Side-chain replacements in a nanobody against a bacterial DNA polymerase beta domain protein

The target was a DNA polymerase beta domain protein region from bacteria, with this sequence: MTPSIESDPILRAFLERIASVRPLIKRIVLFGSRARGTHRSDSDYDVLLVVSRKDDALLDVLYDAVMDVLLEHGRLVSLKVFPEREFSRLQSLRSPFMEHVNREGVLIG

The starting nanobody, numbered sequentially rather than by an antibody scheme, was: EVQLVESGGGLVQTGDSLRLSCAASGSIFKFMPMAWFRQAPGKQRELVARVSILLTTTYADFAKVRFTISRDTAKQTVYLQMSSLRPEDTAVYYCAVLGESGFYWGQGTQVTVSS

The two are predicted to dock like this:
């Protein structure tokens, strides 16, 4: 993880707000323009989460965190949330989306 | 595609009540967080109230006592019950739903409170 990504206040705010469900999250991956370094200062944060189970209690915390960051900081954390089993299946399909994530993704948690 | 249609606005007098409705149509992943915002002339759009996936409600300070957000999951509809209305509540009220790509907005409904 690069120093600029590690110190990014939006990512830190989001990660702090999801701390209560962190044990249920297997992997947190930044992708898209912010991972590539081609972003503008107002670009969204594309974040992929691999989770043990995609249930309503987990999603409630995750999307409340997205809402909080959007309202407080004016930046969108755009989530893609996959259960571990489904993420493995999607990896085997080699979709254009998954190839982008594999090539440019930055593990941030 | 998600579409939001607000209704229930109008012209009322100070002290009156109004109930705004917002009907959502289309595919939404599990009744995502929804909210009401408002925008008075010359002001920025501001949060009024929001409701989470698990139906936890949060209110702006000005709304905490006088307004109630609620959700009918069977009808995919969110409501804003407004009571003890004041002229400063005059605004266009917008419904919003949080999706993976940001807010989807309704067209808004005008609320005008005369003295």
């Amino acid at each position: 993880m690069t120093p600029s990504i590690e110190s990014d206040p939006i990512l830190r705010a989001f990660l702090e707000r999801i701390a209560s469900v962190r044990p249920l999250i297997k992997r947190i991956v930044l992708f898209g323009s912010r991972a590539r370094g081609t972003h503008r200062s107002d670009s969204d944060y594309d974040v992929l989460l691999v989770v043990s189970r995609k249930d309503d209690a987990l999603l409630d915390v995750l999307y409340d965190a997205v809402m909080d960051v959007l309202l407080e900081h004016g930046r969108l954390v755009s989530l893609k949330v996959f259960p571990e089993r489904e993420f493995s299946r999607l990896q085997s399909l080699r979709s254009p989306f998954m190839e982008h994530v594999n090539r440019e993704g930055v593990l941030i948690g | 595609e998600v579409q939001l249609v607000e209704s229930g606005g109008g012209l009322v007098q100070t002290g009156d009540s109004l109930r705004l409705s917002c009907a959502a149509s289309g595919s939404i992943f599990k009744f995502m967080p929804m909210a009401w915002f408002r925008q008075a002339p010359g002001k920025q759009r501001e949060l009024v109230a929001r409701v989470s996936i698990l139906l936890t409600t949060t209110y702006a300070d000005f709304a905490k006592v006088r307004f109630t957000i609620s959700r009918d999951t069977a009808k995919q509809t969110v409501y804003l019950q407004m009571s003890s209305l004041r002229p400063e509540d005059t605004a266009v009220y917008y419904c919003a739903v949080l999706g993976e790509s940001g807010f989807y907005w309704g067209q808004g409904t005008q609320v005008t409170v005369s003295s």

All structures and binding effects described here were computed, and none was measured.

The first trial, Arg50Glu in the nanobody's CDR2, gave a large predicted loss. Arg50 had formed a salt bridge with the target's Asp68 and lain against Met67 and Leu71, whereas the glutamate variant could not be placed on the target with confidence. Putting a negative charge beside an aspartate probably turned attraction into repulsion. The starting design remained the incumbent.

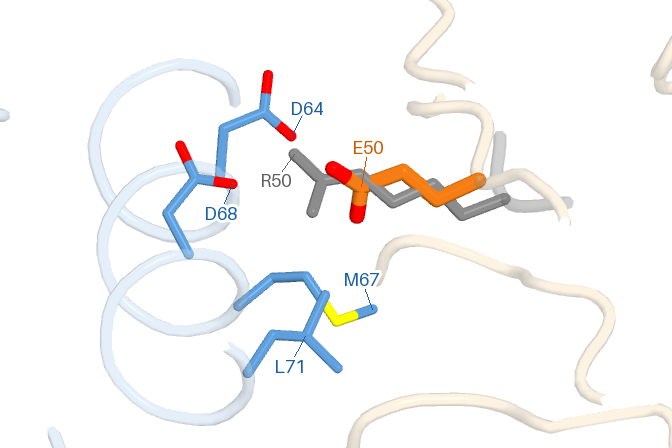
Arg50Glu near target Asp64, Met67, Asp68 and Leu71, with the old side chain gray, the new one orange and target residues blue. Dashes in these pictures mark polar contacts in a single prediction; the text counts only contacts that most of the models share.

Phe103Leu, in CDR3, was predicted to be harmless but no improvement, and was not kept. Leucine touched the target's Met67 and Leu70 just as phenylalanine had, while contacts elsewhere were traded. This hydrophobic patch apparently did not require an aromatic ring.

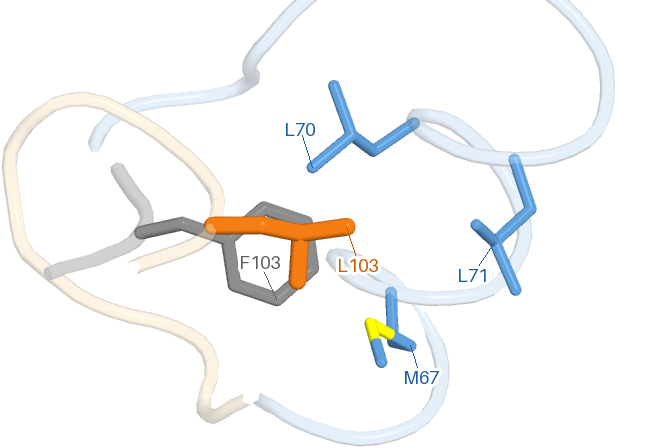
Phe103Leu with target Met67, Leu70 and Leu71.

With Ser52Leu + Ile53Leu + Leu98Ile, computed binding went down sharply. In CDR2, Leu52 exchanged serine's hydrogen bond to target Asp60 for packing against Asp60 and Asp64. Leu53 kept the backbone hydrogen bond to Asp60, but its packing moved from Leu59, Asp60 and Tyr63 to Asp56. In CDR3, Ile98 still met target Val66 and Met67. The trial could not separate these effects.

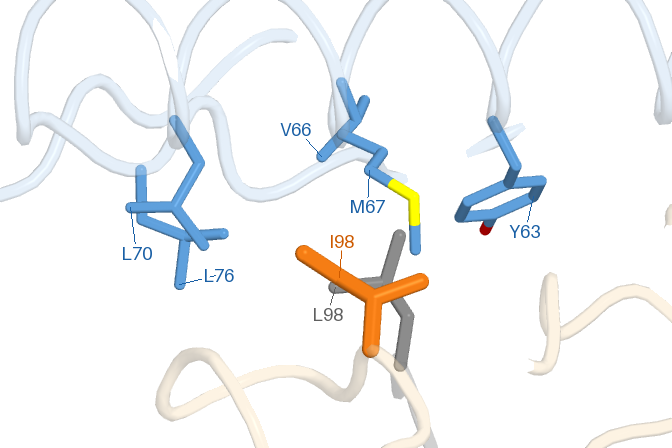
Leu98Ile with target Tyr63, Val66, Met67, Leu70 and Leu76.

Thr56Ile, in CDR2, was expected to hurt. The threonine had made no persistent contact, and isoleucine only grazed target Asp60, a poor partner for a greasy side chain. The nanobody's Arg50 also left target Leu71 and its Ile53 left Tyr63, although these shifts did not clearly explain the result.

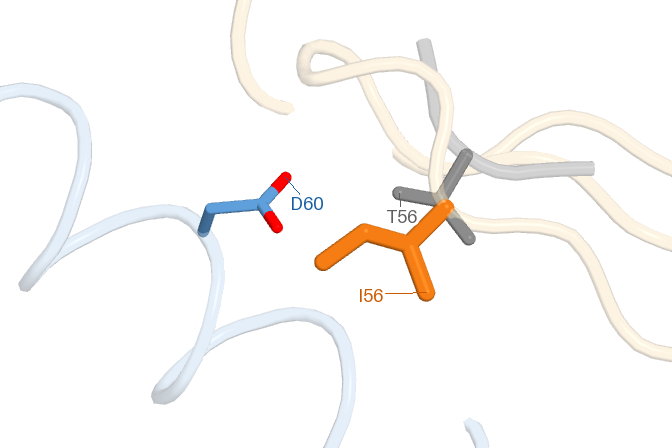
Thr56Ile beside target Asp60.

Leu98Met was predicted to bind much worse. Methionine reached the same target residues as leucine, Val66 and Met67, and the only contact lost was between nanobody Arg50 and target Leu71. That hardly accounted for so large a drop. Perhaps a flexible, unbranched chain filled the site less snugly.

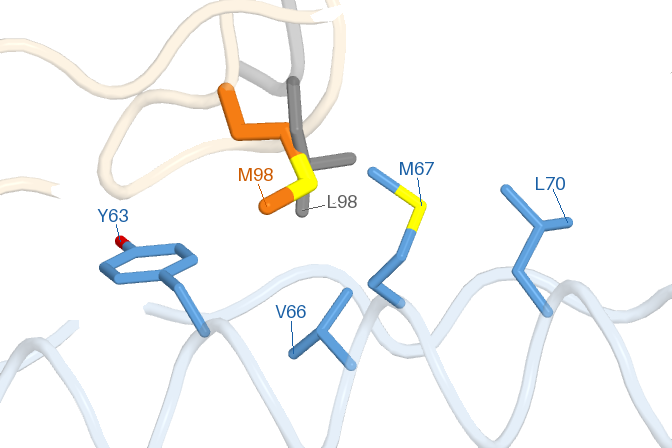
Leu98Met with target Tyr63, Val66, Met67 and Leu70.

Pro33Val, in CDR1, brought a predicted gain and became the incumbent. Proline had rested on target Tyr63, and valine covered both Tyr63 and Met67. Around it, nanobody Met32 reached target Leu59, framework Leu47 took over from Arg50 against Leu71, and Arg50 added a salt bridge to Asp64, while Ile53 gave up its packing on Asp60 and Tyr63. A small branched side chain plausibly suited this nonpolar stretch of helix, and removing the proline ring may have let the loop settle differently.

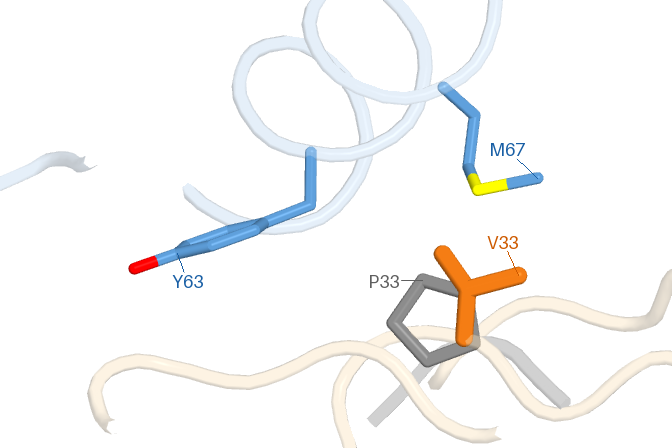
Pro33Val with target Tyr63 and Met67.

Ile53Asn + Leu54Lys + Phe103Met was predicted to be very harmful. Ile53 had packed against target Asp56 and Leu59 and hydrogen-bonded through its backbone to Asp60, which asparagine merely brushed. Lys54 lost leucine's backbone hydrogen bond to Asp60 and its contact with Ala57, and formed no salt bridge. Met103 fell short of target Leu76, which Phe103 reached in the incumbent. A loosened CDR2 grip was a likely contributor.

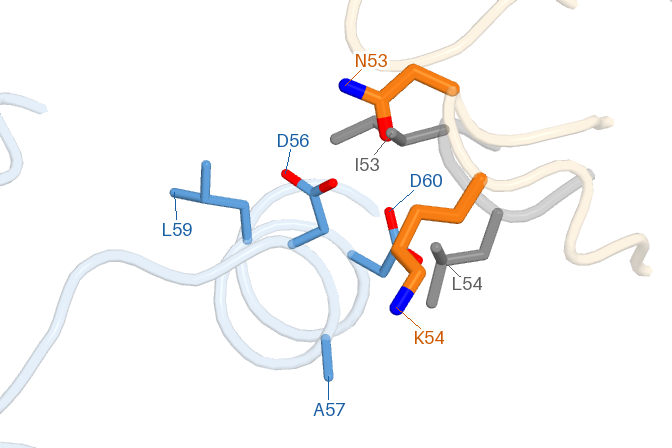
Leu54Lys and Ile53Asn with target Asp56, Ala57, Leu59 and Asp60.

Computed binding also fell steeply for Leu54Ile + Leu98Tyr + Phe103Pro. Ile54 kept the backbone hydrogen bond to target Asp60 but packed only on Asp56. Tyr98 gave up Val66 and hydrogen-bonded to Asp64, and Pro103 lost Leu76. The whole nanobody shifted, with its Met32 and Val33 both leaving target Tyr63, which suggested that the remodelled CDR3 no longer fitted the original seat.

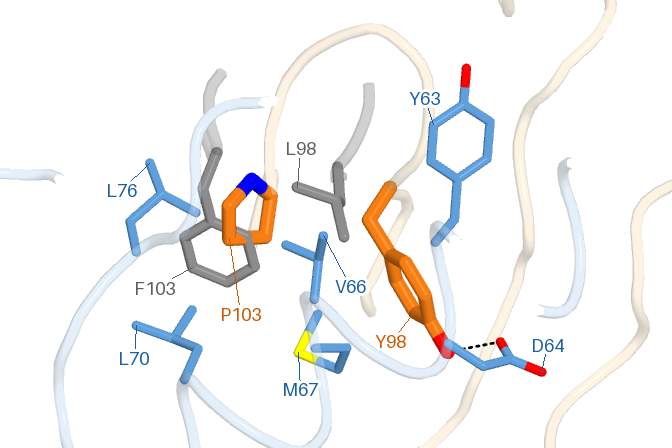
Leu98Tyr and Phe103Pro with target Tyr63, Asp64, Val66, Met67, Leu70 and Leu76.

Ser52Tyr + Leu98Ile + Glu100Ile was expected to hurt badly. Tyr52 lay across target Asp60 and Asp64, hydrogen-bonding to the latter where serine had bonded to the former. Ile98 lost Val66. In CDR3, Glu100 had formed a salt bridge with target Lys54, whereas isoleucine only skimmed Lys80. Lost charge pairing, thinner packing or the bulky ring could each have contributed.

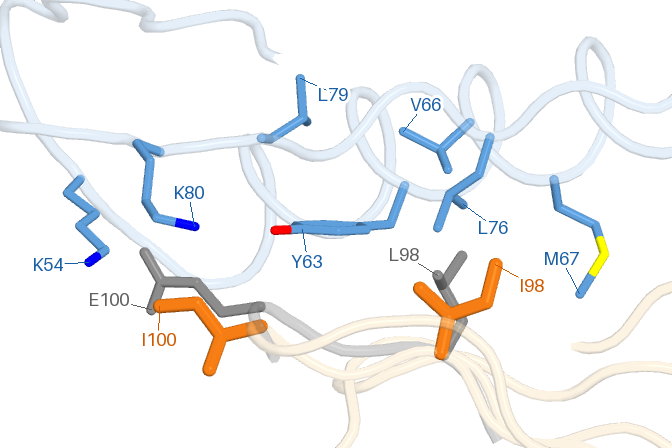
Leu98Ile and Glu100Ile with target Lys54, Tyr63, Val66, Met67 and Lys80.

Arg50Ser + Gly99Asn + Glu100Tyr produced a large predicted loss, with no reliable binding arrangement. It removed the salt bridges from Arg50 to target Asp64 and Asp68 and from Glu100 to target Lys54, and added a side chain where Gly99 had lightly touched Tyr63. Losing Arg50 was a plausible cause, given the first trial, but was not isolated here.

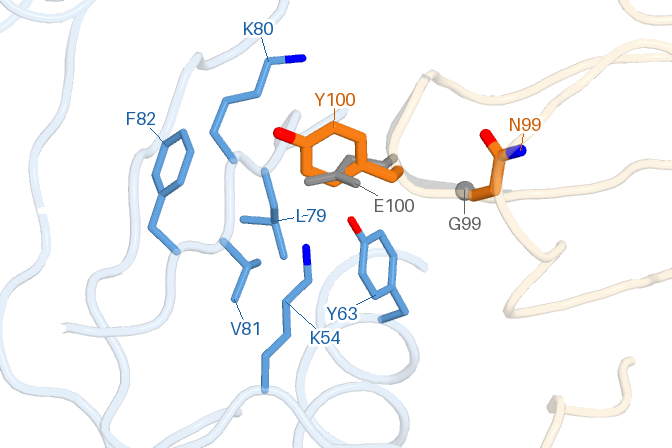
Glu100Tyr and Gly99Asn, laid onto the earlier design's pose, near target Lys54, Tyr63, Leu79 and Lys80.

Met32Trp + Leu54Asn + Leu98Tyr was predicted to bind far worse. Trp32 added target Asp56 to methionine's partners, Leu59 and Tyr63. Tyr98 left Met67 and hydrogen-bonded to the backbone of Val77 and Leu79. Asn54 hydrogen-bonded to Asp60 but lost leucine's packing, while neighbouring Ile53 lost Asp56 and its backbone bond to Asp60. The new contacts apparently did not repay the disturbance to CDR2.

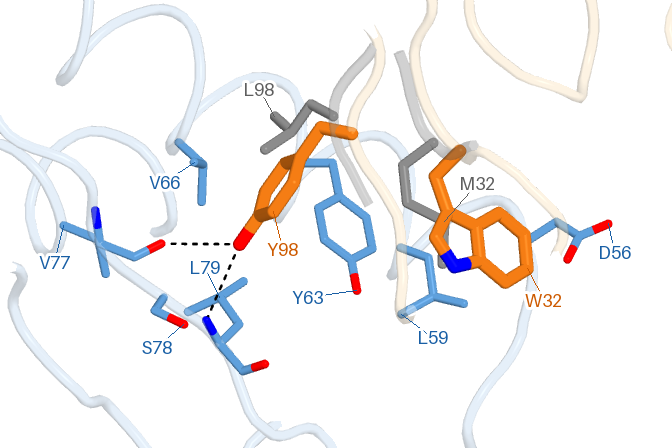
Leu98Tyr and Met32Trp with target Asp56, Leu59, Tyr63, Val66, Val77 and Leu79.

Lys30Arg + Ser52Leu + Leu54Arg was expected to help, and it joined Val33 in a new incumbent. In CDR1, Lys30 had no longer been making a stable contact, and arginine restored the starting design's salt bridge to target Asp56. Leu52 traded serine's hydrogen bond for packing against Asp60 and Asp64. Arg54 preserved leucine's contacts with Asp56, Ala57 and Asp60, including the backbone hydrogen bond. Extra positive charge would suit this acidic surface, though Arg54 made no salt bridge and no single replacement could be credited.

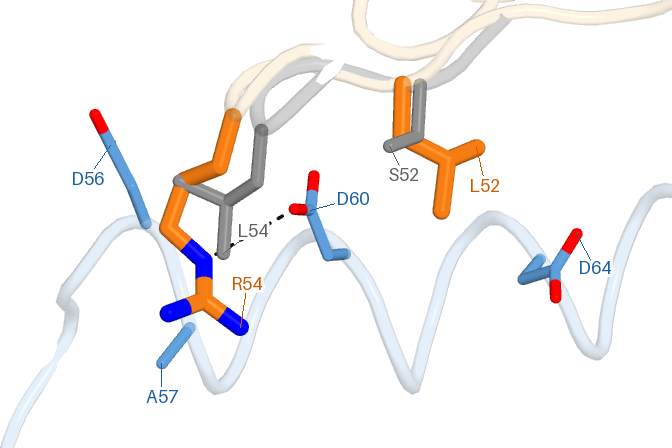
Leu54Arg and Ser52Leu with target Asp56, Ala57, Asp60 and Asp64.

Leu98Ile, now tried alone, left computed binding about level and was not adopted. Isoleucine retained target Tyr63, Val66 and Met67. Nanobody Val33 and Phe103 lost touch with Met67, while framework Phe37 picked it up. In this background, either branched isomer seemed to fill the site.

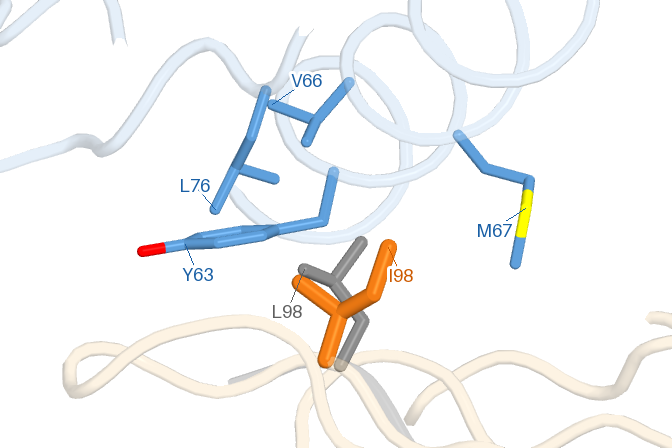
Leu98Ile with target Tyr63, Val66, Met67 and Leu76.

For Arg50Lys + Leu98Phe + Gly99Ala, computed binding went down. Lys50 maintained the salt bridges to target Asp64 and Asp68 but lacked arginine's packing on Met67. Phe98 added Leu76 to leucine's partners, and Ala99 lost glycine's faint contact with Tyr63. Keeping the charge and widening the hydrophobic contact were not enough in this combination.

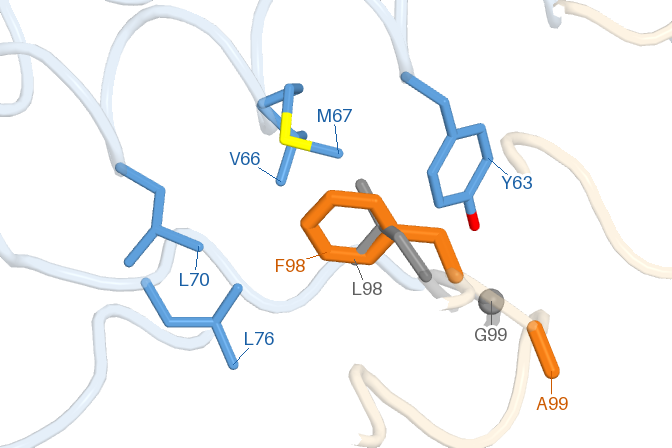
Leu98Phe and Gly99Ala with target Tyr63, Val66, Met67, Leu70 and Leu76.

Ile53Leu made essentially no predicted difference, so the incumbent stood. Leucine reproduced the packing on target Asp56 and Leu59 and the backbone hydrogen bond to Asp60, although nanobody Met32 slipped off Leu59. Each replacement from the third trial had now been tolerated in some setting, so that earlier loss probably depended on the combination or its background.

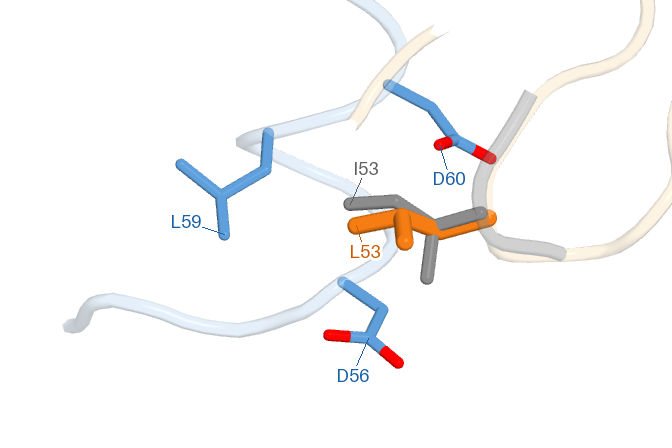
Ile53Leu with target Asp56, Leu59 and Asp60.

Leu52His was predicted to be strongly harmful. Leucine had spanned target Asp60 and Asp64, whereas histidine engaged only Asp64, by packing and a hydrogen bond. Nanobody Ile53 also lost target Leu59. The rigid ring may have displaced the loop in a way that serine and leucine did not.

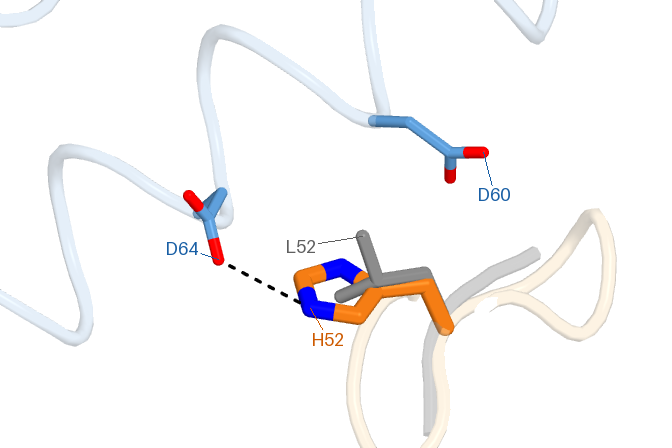
Leu52His with target Asp60 and Asp64.

A large predicted loss followed Arg30Tyr + Leu52Gln + Leu98Phe. Tyr30 reduced the salt bridge with target Asp56 to a hydrogen bond. Gln52 stayed against Asp64 but replaced its packing on Asp60 with a hydrogen bond to that residue's backbone, and Ile53 again left target Leu59. Phe98 gained Leu76 at the expense of Met67. Any of these changes could have mattered.

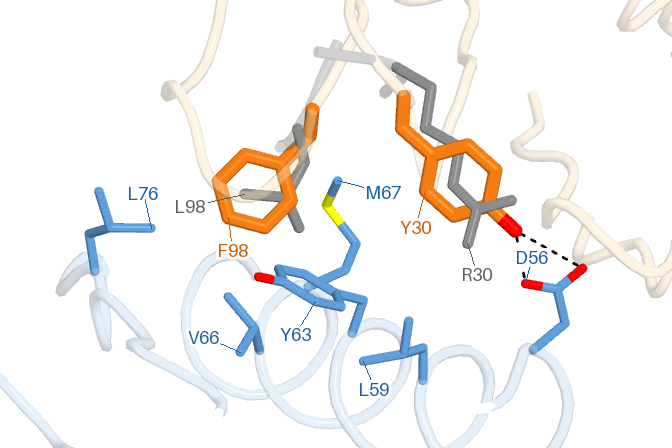
Leu98Phe and Arg30Tyr with target Asp56, Leu59, Tyr63, Val66, Met67 and Leu76.

Leu98Glu was predicted to bind worse. Glutamate still touched target Tyr63 and Val66 but lost Met67. It probably paid for bringing a carboxylate into a nonpolar site with no compensating salt bridge.

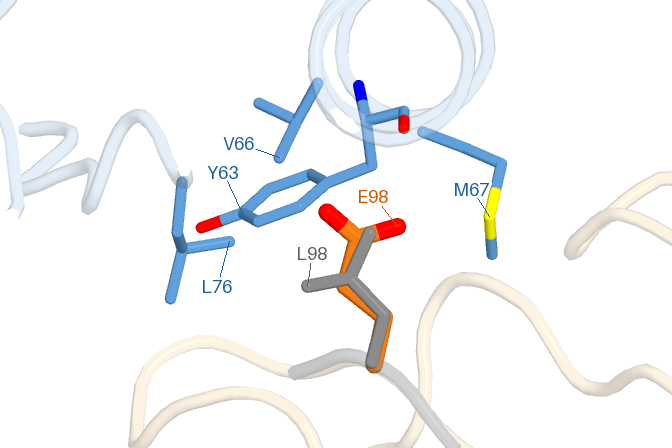
Leu98Glu with target Tyr63, Val66, Met67 and Leu76.

The best design overall therefore carried Lys30Arg + Pro33Val + Ser52Leu + Leu54Arg. It was predicted to bind far better than the starting nanobody, with a confidently modelled interface. Its sequence was: EVQLVESGGGLVQTGDSLRLSCAASGSIFRFMVMAWFRQAPGKQRELVARVLIRLTTTYADFAKVRFTISRDTAKQTVYLQMSSLRPEDTAVYYCAVLGESGFYWGQGTQVTVSS

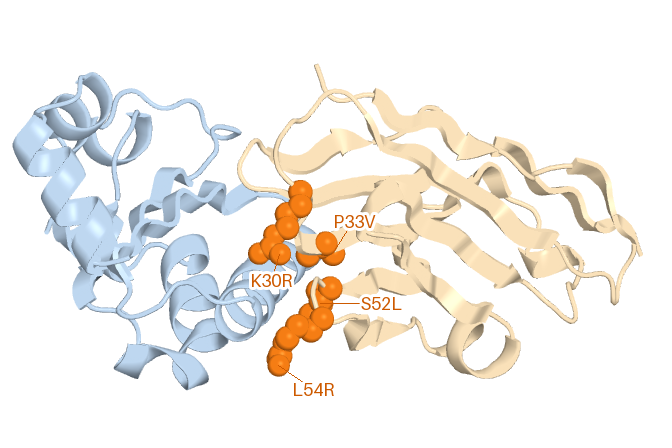
The whole final complex, with the target pale blue, the nanobody pale orange and side chains differing from the start shown as orange spheres.

The predictions favored a binder that answered both the acidic and the nonpolar sides of a helical surface on the target. On the acidic side, they favored arginine at nanobody position 50, pairing with target Asp64 and Asp68 while lying on Met67. Arg30, paired with target Asp56, and Leu52 and Arg54, resting against Asp60, were favored as a group. Position 53 accepted isoleucine or leucine against target Leu59, and the best design kept the backbone hydrogen bonds from positions 53 and 54 to Asp60.

On the nonpolar side, the predictions favored valine at position 33 over target Tyr63 and Met67, and leucine or isoleucine at 98 against Tyr63, Val66 and Met67. Position 103 took phenylalanine or, in the starting background, leucine against Met67 and Leu70. Nanobody Met32 covered target Leu59 and Tyr63, and framework Phe37 and Leu47 covered Leu71.

The replacements to avoid, by these predictions, were glutamate at 50 or 98, methionine at 98, histidine at 52 and isoleucine at 56. Aromatic residues at 98 appeared only in losing combinations, so they were suspect without being individually to blame. New hydrogen bonds repeatedly came with predicted losses when existing packing was given up to make them.